Interviewer: The target is the protein component of ribonuclease P from Candidatus Curtissbacteria: MLPSKSRLKTSFFRSESKKYKKRVWGKNIVLSFEKGSGQLKAGVVVSKKIAALATRRNRIKRMIYESLRGYQDKLNGDLVIIVKEDLADLKKAEVEKILQPLLKKLI

The starting binder is a nanobody: EVKLVESGGGLVQPGGSLRLSCAASGSTEGALLMGWYRQTPGKQRDLVADILGGNVPSYGDSVKGRFTISRDNTKNTVYLQMNSLKPEDTAVYYCYGFNEDDGFYWGQGTQVTVSS

Here is the predicted structure of the unmutated complex.
Amino acid sequence: MLPSKSRLKTSFFRSESKKYKKRVWGKNIVLSFEKGSGQLKAGVVVSKKIAALATRRNRIKRMIYESLRGYQDKLNGDLVIIVKEDLADLKKAEVEKILQPLLKKLI
Amino acid sequence: EVKLVESGGGLVQPGGSLRLSCAASGSTEGALLMGWYRQTPGKQRDLVADILGGNVPSYGDSVKGRFTISRDNTKNTVYLQMNSLKPEDTAVYYCYGFNEDDGFYWGQGTQVTVSS
């Protein structure tokens, strides 16, 4: 699981970045990746419209951060993950199965 | 409820320019992501350009270098400057947005036609 200190702050979205950016659109998730030389940092965004309860949003975020464990050595840069659907009722393995093909497009 | 209003479409000759605008209303927080996709009949949606936060643009390969996306956060408005237009740019252009409160939302579309 990515540690909490590796989470992107809101200020990341306002920074001026000159690195190239890649967007990957999936059914359930949008990825935005800025390749860099640093360790993987990731932020997960879950709208209140898809998951009104904070506990559900936090569960979705935890499962996604757990799924990123295998990519810390494969992705270098800043990753934003926007969740399009309520995934809180899925098992961790099902979330990994959704994410893996999308993350591979970033390598 | 967020409403998106697109404008600036029309008929233009190859090599010409158009500027599309998309104004958002009804949002309690500014959009985290705003952008444009286009739809040609019988083809898949083509993601044209979007901007994450205030300053992180992304472009589709077919428009890179010709189109410029920008936003005015004080007006909740996103713009698409389209230069060096080609017949293959003919499509209905749809604005979209996302924020944490309202999720994804879409406009009604504006027609862009590039024809001699």
């Amino acid at each position: 699981m990515l540690p909490s200190k590796s989470r992107l702050k809101t200020s990341f979205f306002r920074s001026e970045s000159k690195k190239y950016k890649k967007r990957v659109w999936g059914k359930n998730i949008v990825l935005s990746f800025e390749k860099g030389s640093g360790q993987l940092k990731a932020g997960v965004v879950v709208s209140k419209k898809i998951a009104a309860l904070a506990t559900r949003r936090n569960r979705i975020k935890r499962m996604i951060y757990e799924s990123l464990r295998g990519y810390q050595d494969k992705l270098n840069g800043d990753l934003v993950i926007i969740v399009k659907e309520d995934l809180a009722d899925l098992k961790k393995a099902e979330v990994e199965k959704i994410l893996q093909p999308l993350l591979k497009k970033l390598i | 409820e967020v409403k998106l209003v697109e404008s600036g479409g029309g008929l233009v000759q190859p090599g010409g320019s158009l500027r599309l605008s998309c104004a958002a209303s009804g949002s309690t927080e500014g959009a985290l992501l705003m952008g444009w996709y286009r739809q040609t009949p019988g083809k898949q949606r083509d993601l044209v350009a979007d901007i994450l936060g205030g300053n992180v643009p992304s472009y589709g390969d077919s428009v890179k270098g010709r189109f410029t996306i920008s936003r005015d956060n004080t007006k909740n408005t996103v713009y698409l400057q389209m230069n060096s237009l080609k017949p293959e740019d003919t499509a209905v252009y749809y604005c979209y947005g996302f924020n944490e409160d309202d999720g994804f939302y879409w406009g009604q579309g504006t027609q862009v036609t590039v024809s001699s």

How does it sit?

Designer: Its CDR2 loop meets the target around Phe13 and Arg23, while CDR3 reaches across the target's Trp25, Val45 and Ile82 to Lys48. Numbering is sequential along each chain, not by an antibody scheme. Every structure and outcome here is a model's prediction, with no binding measurements behind it.

Interviewer: Call the best design so far the template. Evaluate a variant with alanine in place of Leu32, valine in place of Ile51, histidine in place of Leu52 and phenylalanine in place of Gly103.

Designer: Predicted affinity decreases sharply, and the binder cannot be placed reliably. In the template, Leu32 and Leu52 cover the target's Val45 and Val80. Losing that hydrophobic cover may hurt, but no mutation is isolated.

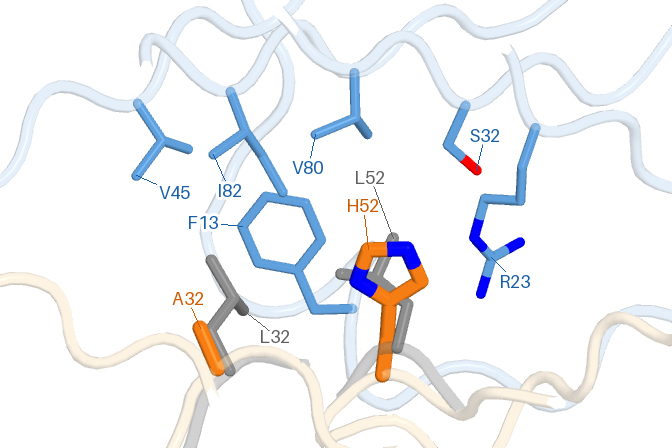
Histidine in place of Leu52 and alanine in place of Leu32, overlaid on the template's pose near target Val45 and Val80, with old side chains gray, new ones orange and target residues blue. Only one of the repeated predictions is pictured each time, with dashes for its possible hydrogen bonds; the description keeps to bonds found in a majority of the models.

Interviewer: What happens with threonine in place of Asn55 and glycine in place of Asp101?

Designer: Binding likely goes down, and the pose is uncertain. Asn55 rests against target Glu16, and Asp101 forms a salt bridge with target Lys48. Glycine cannot make that bridge, a plausible cost.

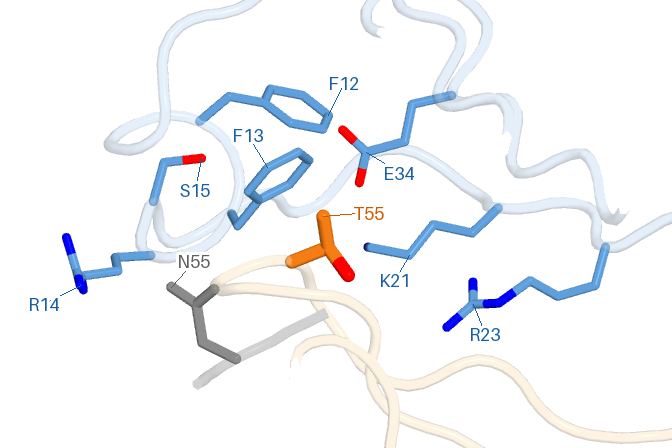
Threonine in place of Asn55, overlaid near target Phe13, Arg14 and Ser15.

Interviewer: Do methionine in place of Asn55 and arginine in place of Ser58 push affinity up or down?

Designer: Down, in the prediction, with no dependable pose. Ser58 lies against target Arg23, so arginine there could bring like charges together, though methionine may contribute.

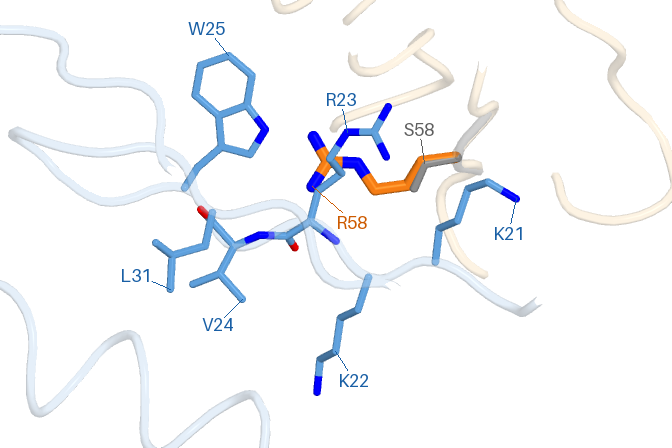
Arginine in place of Ser58, overlaid near target Lys21, Lys22 and Arg23.

Interviewer: With tyrosine in place of both Leu52 and Gly103, does the variant bind more tightly?

Designer: No, predicted binding is far weaker, and the placement is doubtful. Gly103 only grazes target Ser47 and Lys49, and Leu52 already reaches target Val80. Either site may lack room for a ring.

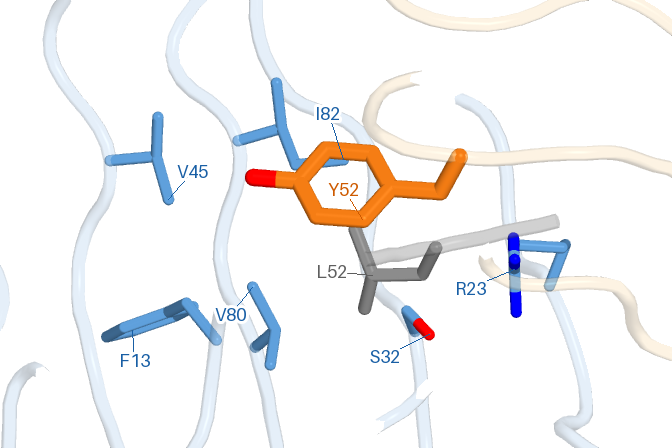
Tyrosine in place of Leu52, near target Phe13 and Val80.

Interviewer: Are phenylalanine in place of Ile51 and serine in place of Leu52 expected to increase affinity?

Designer: No, a large decrease is expected, with no settled pose. Ile51 hardly meets target Arg23, so a ring there may mainly disturb the nanobody itself. Serine is probably too small and polar to cover target Val80.

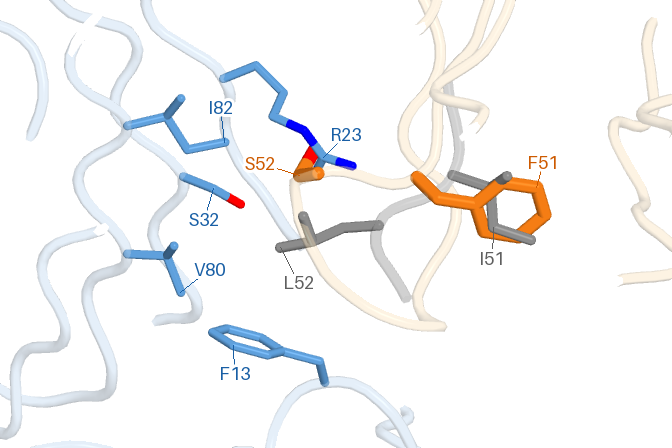
Serine in place of Leu52 and phenylalanine in place of Ile51, overlaid near target Arg23 and Val80.

Interviewer: Is a variant with isoleucine in place of Leu33 and tyrosine in place of Gly103 worse than the template?

Designer: Yes, it is predicted to be much worse, and its position is unclear. Leu33 leans on target Trp25. Isoleucine keeps that hydrophobic character, so I suspect the tyrosine, though altered branching could matter too.

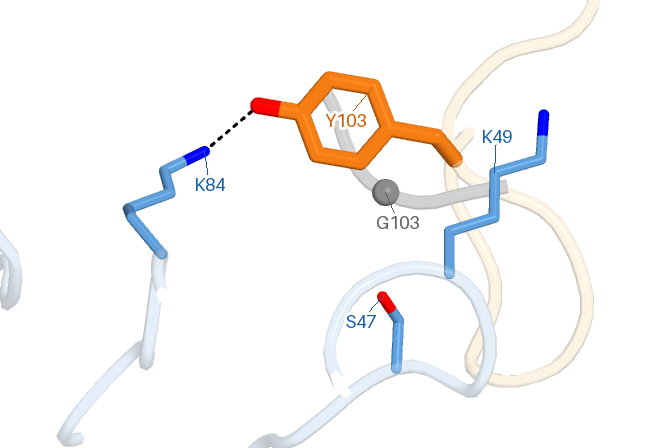
Tyrosine in place of Gly103, near target Ser47, Lys49 and Lys84.

Interviewer: Evaluate alanine in place of Leu52 with isoleucine in place of Gly103.

Designer: Computed affinity falls steeply, without a trustworthy pose. Alanine shortens the side chain facing target Val80. Glycine permits backbone angles that isoleucine resists, so CDR3 may also change shape.

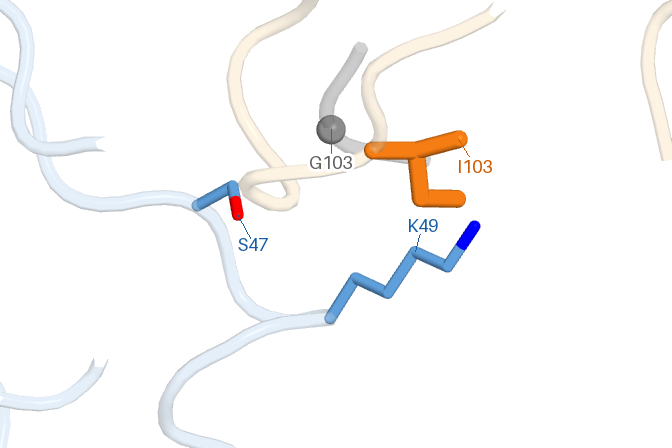
Isoleucine in place of Gly103, overlaid near target Ser47 and Lys49.

Interviewer: What happens with arginine in place of Leu33 and proline in place of Asp102?

Designer: Binding likely drops a long way, and the pose is unresolved. Arginine puts a charge where leucine meets target Trp25. Asp102 just brushes target Lys49, but proline could constrain its loop.

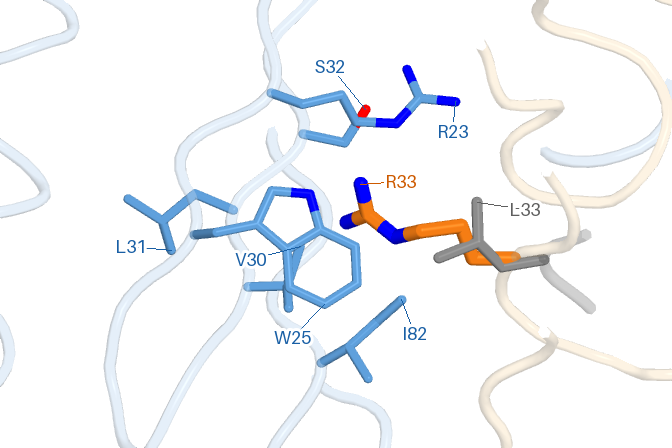
Arginine in place of Leu33, overlaid near target Arg23 and Trp25.

Interviewer: I'd welcome your opinion on tyrosine in place of Ser58 and glutamate in place of Asp101. Up or down?

Designer: Up, by the prediction, so this becomes the template. Tyr58 lies along target Lys22 as well as Arg23, whose long side chains suit an aromatic face. Glu101 keeps the salt bridge to target Lys48 and also nestles against it. Either could help. Elsewhere, the binder gains contact with target Thr10 and Tyr20, while its Val56 leaves target Lys21.

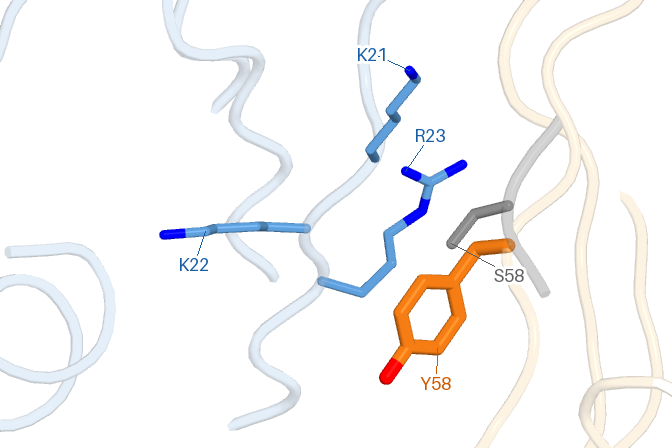
Tyrosine in place of Ser58, near target Lys21, Lys22 and Arg23.

Interviewer: With arginine in place of Val56 and glutamate in place of Asp102, is binding tighter than the template's?

Designer: Yes, it is predicted to be much tighter, and both mutations carry forward. Val56 rested along the target from Ser17 to Tyr20. Arg56 hydrogen-bonds to the target's Phe12 backbone and Ser15, and forms a salt bridge with its Glu34. The binder also gains backbone hydrogen bonds to target Phe13 and Ser17, although CDR1 loses target Arg14. Glu102 still only skims target Lys49, so I infer that arginine does most of the work.

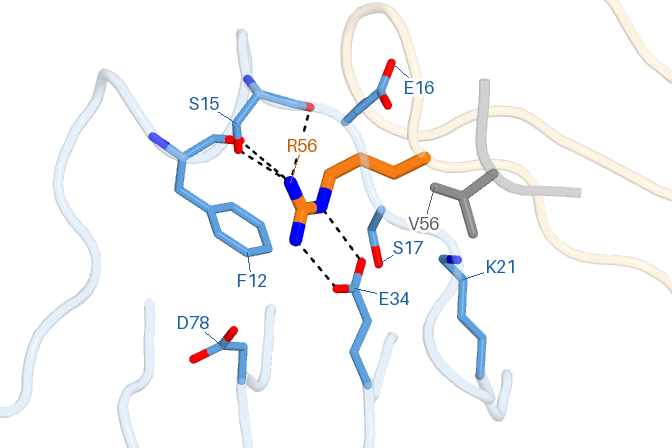
Arginine in place of Val56, near target Phe12, Ser15 and Glu34.

Interviewer: Are tyrosine in place of Asn55 and glutamine in place of Gly103 expected to increase affinity?

Designer: No, a large decrease is expected, and the pose becomes unreliable. Asn55 sits against target Glu16 and makes the backbone bond to Ser17. Tyrosine may crowd it, but every variant replacing Gly103 has fared badly.

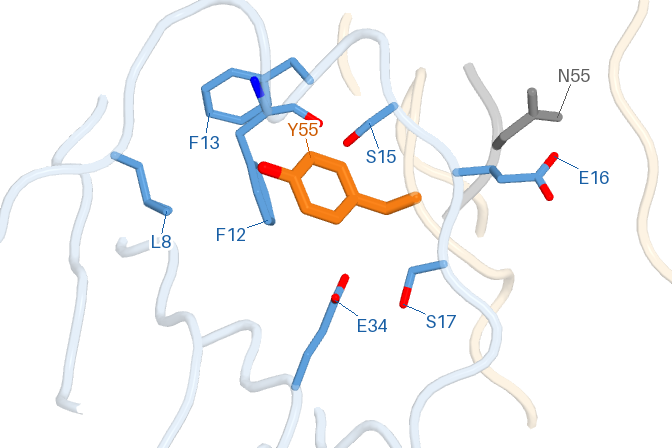
Tyrosine in place of Asn55, overlaid near target Ser15, Glu16 and Ser17.

Interviewer: Is a variant with threonine in place of Asn55 and arginine in place of Glu100 worse?

Designer: No, it is predicted to be about equivalent, and the template stays. Thr55 trades the backbone bond with target Ser17 for a hydrogen bond to the Ser15 backbone. Arg100 keeps glutamate's contact with target Val45 and backbone bond to Lys48, suggesting that charge matters little here. Glu101 gains a backbone bond to target Lys49. Threonine's tolerance also points to Gly101 as the earlier problem, albeit on another template.

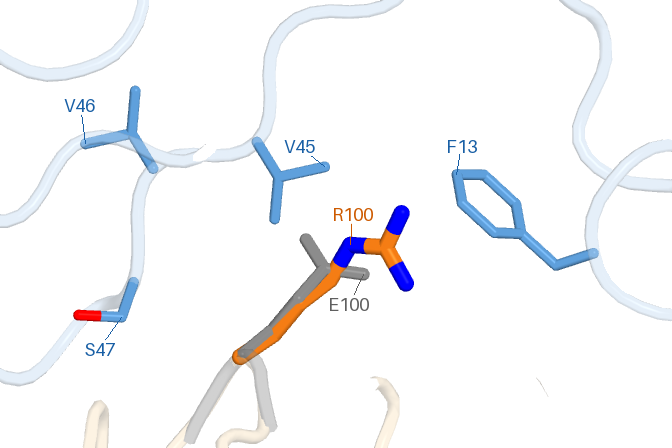
Arginine in place of Glu100, near target Val45 and Ser47.

Interviewer: Evaluate valine in place of Arg56 with threonine in place of Pro57.

Designer: Modelled affinity decreases greatly, with no clear placement. Valine cannot reproduce arginine's side-chain hydrogen bonds or its bridge to target Glu34. That supports Arg56's importance, although Pro57, whose backbone bonds to target Lys21, changes too.

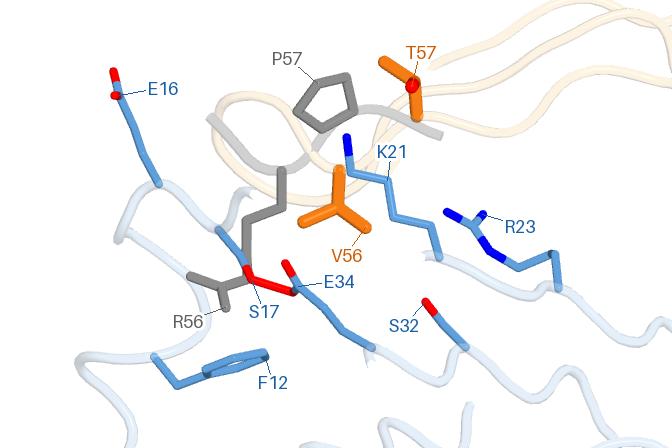
Valine in place of Arg56 and threonine in place of Pro57, near target Phe12, Lys21 and Glu34.

Interviewer: What happens with aspartate in place of Glu100 and proline in place of Gly103?

Designer: Binding likely falls a great deal, and the pose is in doubt. Aspartate may be too short to reach target Val45, while proline could bend CDR3 away from its backbone pairing with target Lys48.

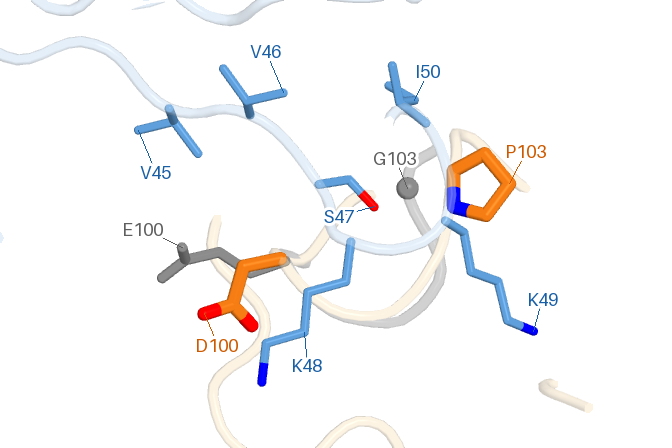
Aspartate in place of Glu100 and proline in place of Gly103, near target Val45, Lys48 and Lys49.

Interviewer: Do histidine in place of Tyr58 and methionine in place of Phe104 push affinity up or down?

Designer: Far down, says the prediction, which finds no convincing pose. Tyr58 spans target Lys21 to Arg23, and Phe104 fits against target Trp25, Ile82 and Lys84. Both replacements offer less flat hydrophobic surface, which may explain the loss.

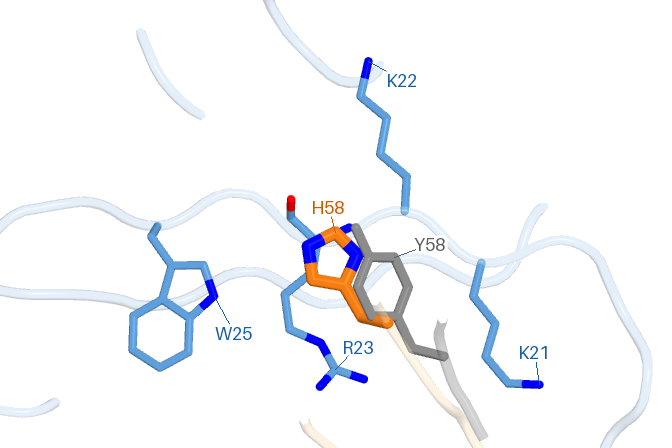
Histidine in place of Tyr58, near target Lys21, Lys22 and Arg23.

Interviewer: With valine in place of Asn55 and tryptophan in place of Tyr58, is binding tighter?

Designer: No, predicted binding is essentially unchanged, so the template stands. Trp58 covers the same target residues as tyrosine. Val55 touches target Arg14 to Glu16 but lacks the Ser17 backbone bond. The binder also loses Gly54's bond to target Phe13 and Leu47's contact with target Arg23, so gains and losses may cancel.

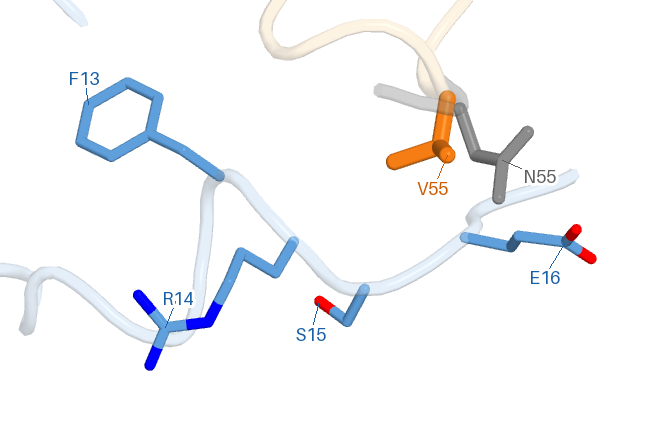
Valine in place of Asn55, near target Arg14, Ser15 and Glu16.

Interviewer: Is an increase expected from aspartate in place of Thr28, threonine in place of Asn55, aspartate in place of Pro57 and arginine in place of Glu100?

Designer: Yes, an increase is expected, and all four are kept. Asp57 retains the backbone bond to target Lys21 and adds a salt bridge to it. Thr55 and Arg100, together neutral before, again meet target Ser15, Val45 and Lys48. Arg56 adds hydrogen bonds with target Glu16 and Arg23, and Glu101 with Lys49. Position 28 has no steady contact either way, so Asp57 is the likeliest contributor, though it isn't isolated.

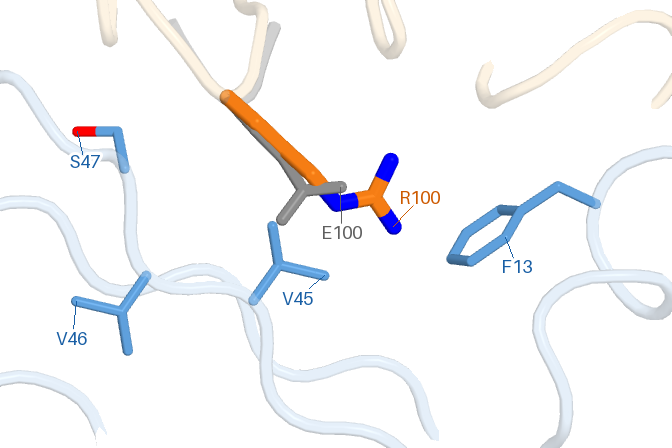
Arginine in place of Glu100, near target Phe13, Val45 and Ser47.

Interviewer: Which design is best overall?

Designer: That one, with a confidently modelled interface and far better predicted binding than the start: EVKLVESGGGLVQPGGSLRLSCAASGSDEGALLMGWYRQTPGKQRDLVADILGGTRDYYGDSVKGRFTISRDNTKNTVYLQMNSLKPEDTAVYYCYGFNREEGFYWGQGTQVTVSS

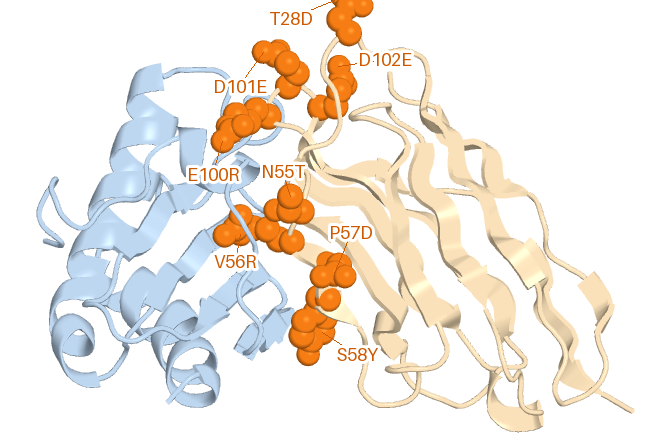
The final complex, target pale blue and binder pale orange, with side chains that differ from the start as orange spheres.

Interviewer: What does this target want from a binder?

Designer: The predictions favor arginine at binder position 56, reaching target Glu34 and the nearby backbone, and a large aromatic at 58. They favor acidic side chains at 50, 57 and 101, facing target Arg23, Lys21 and Lys48. Hydrophobic contact comes from the binder's Leu32, Leu52, Tyr96, Phe98 and Phe104, spread over target Phe13, Trp25, Val45, Val80 and Ile82. Position 55 accepts compact side chains, and 100 accepts long ones of either charge.

Although the mutations always come in combination, the predictions argue against replacing Leu33, Leu52 or Gly103, shrinking the side chains at 56, 58 or 104, or removing the acid at 101.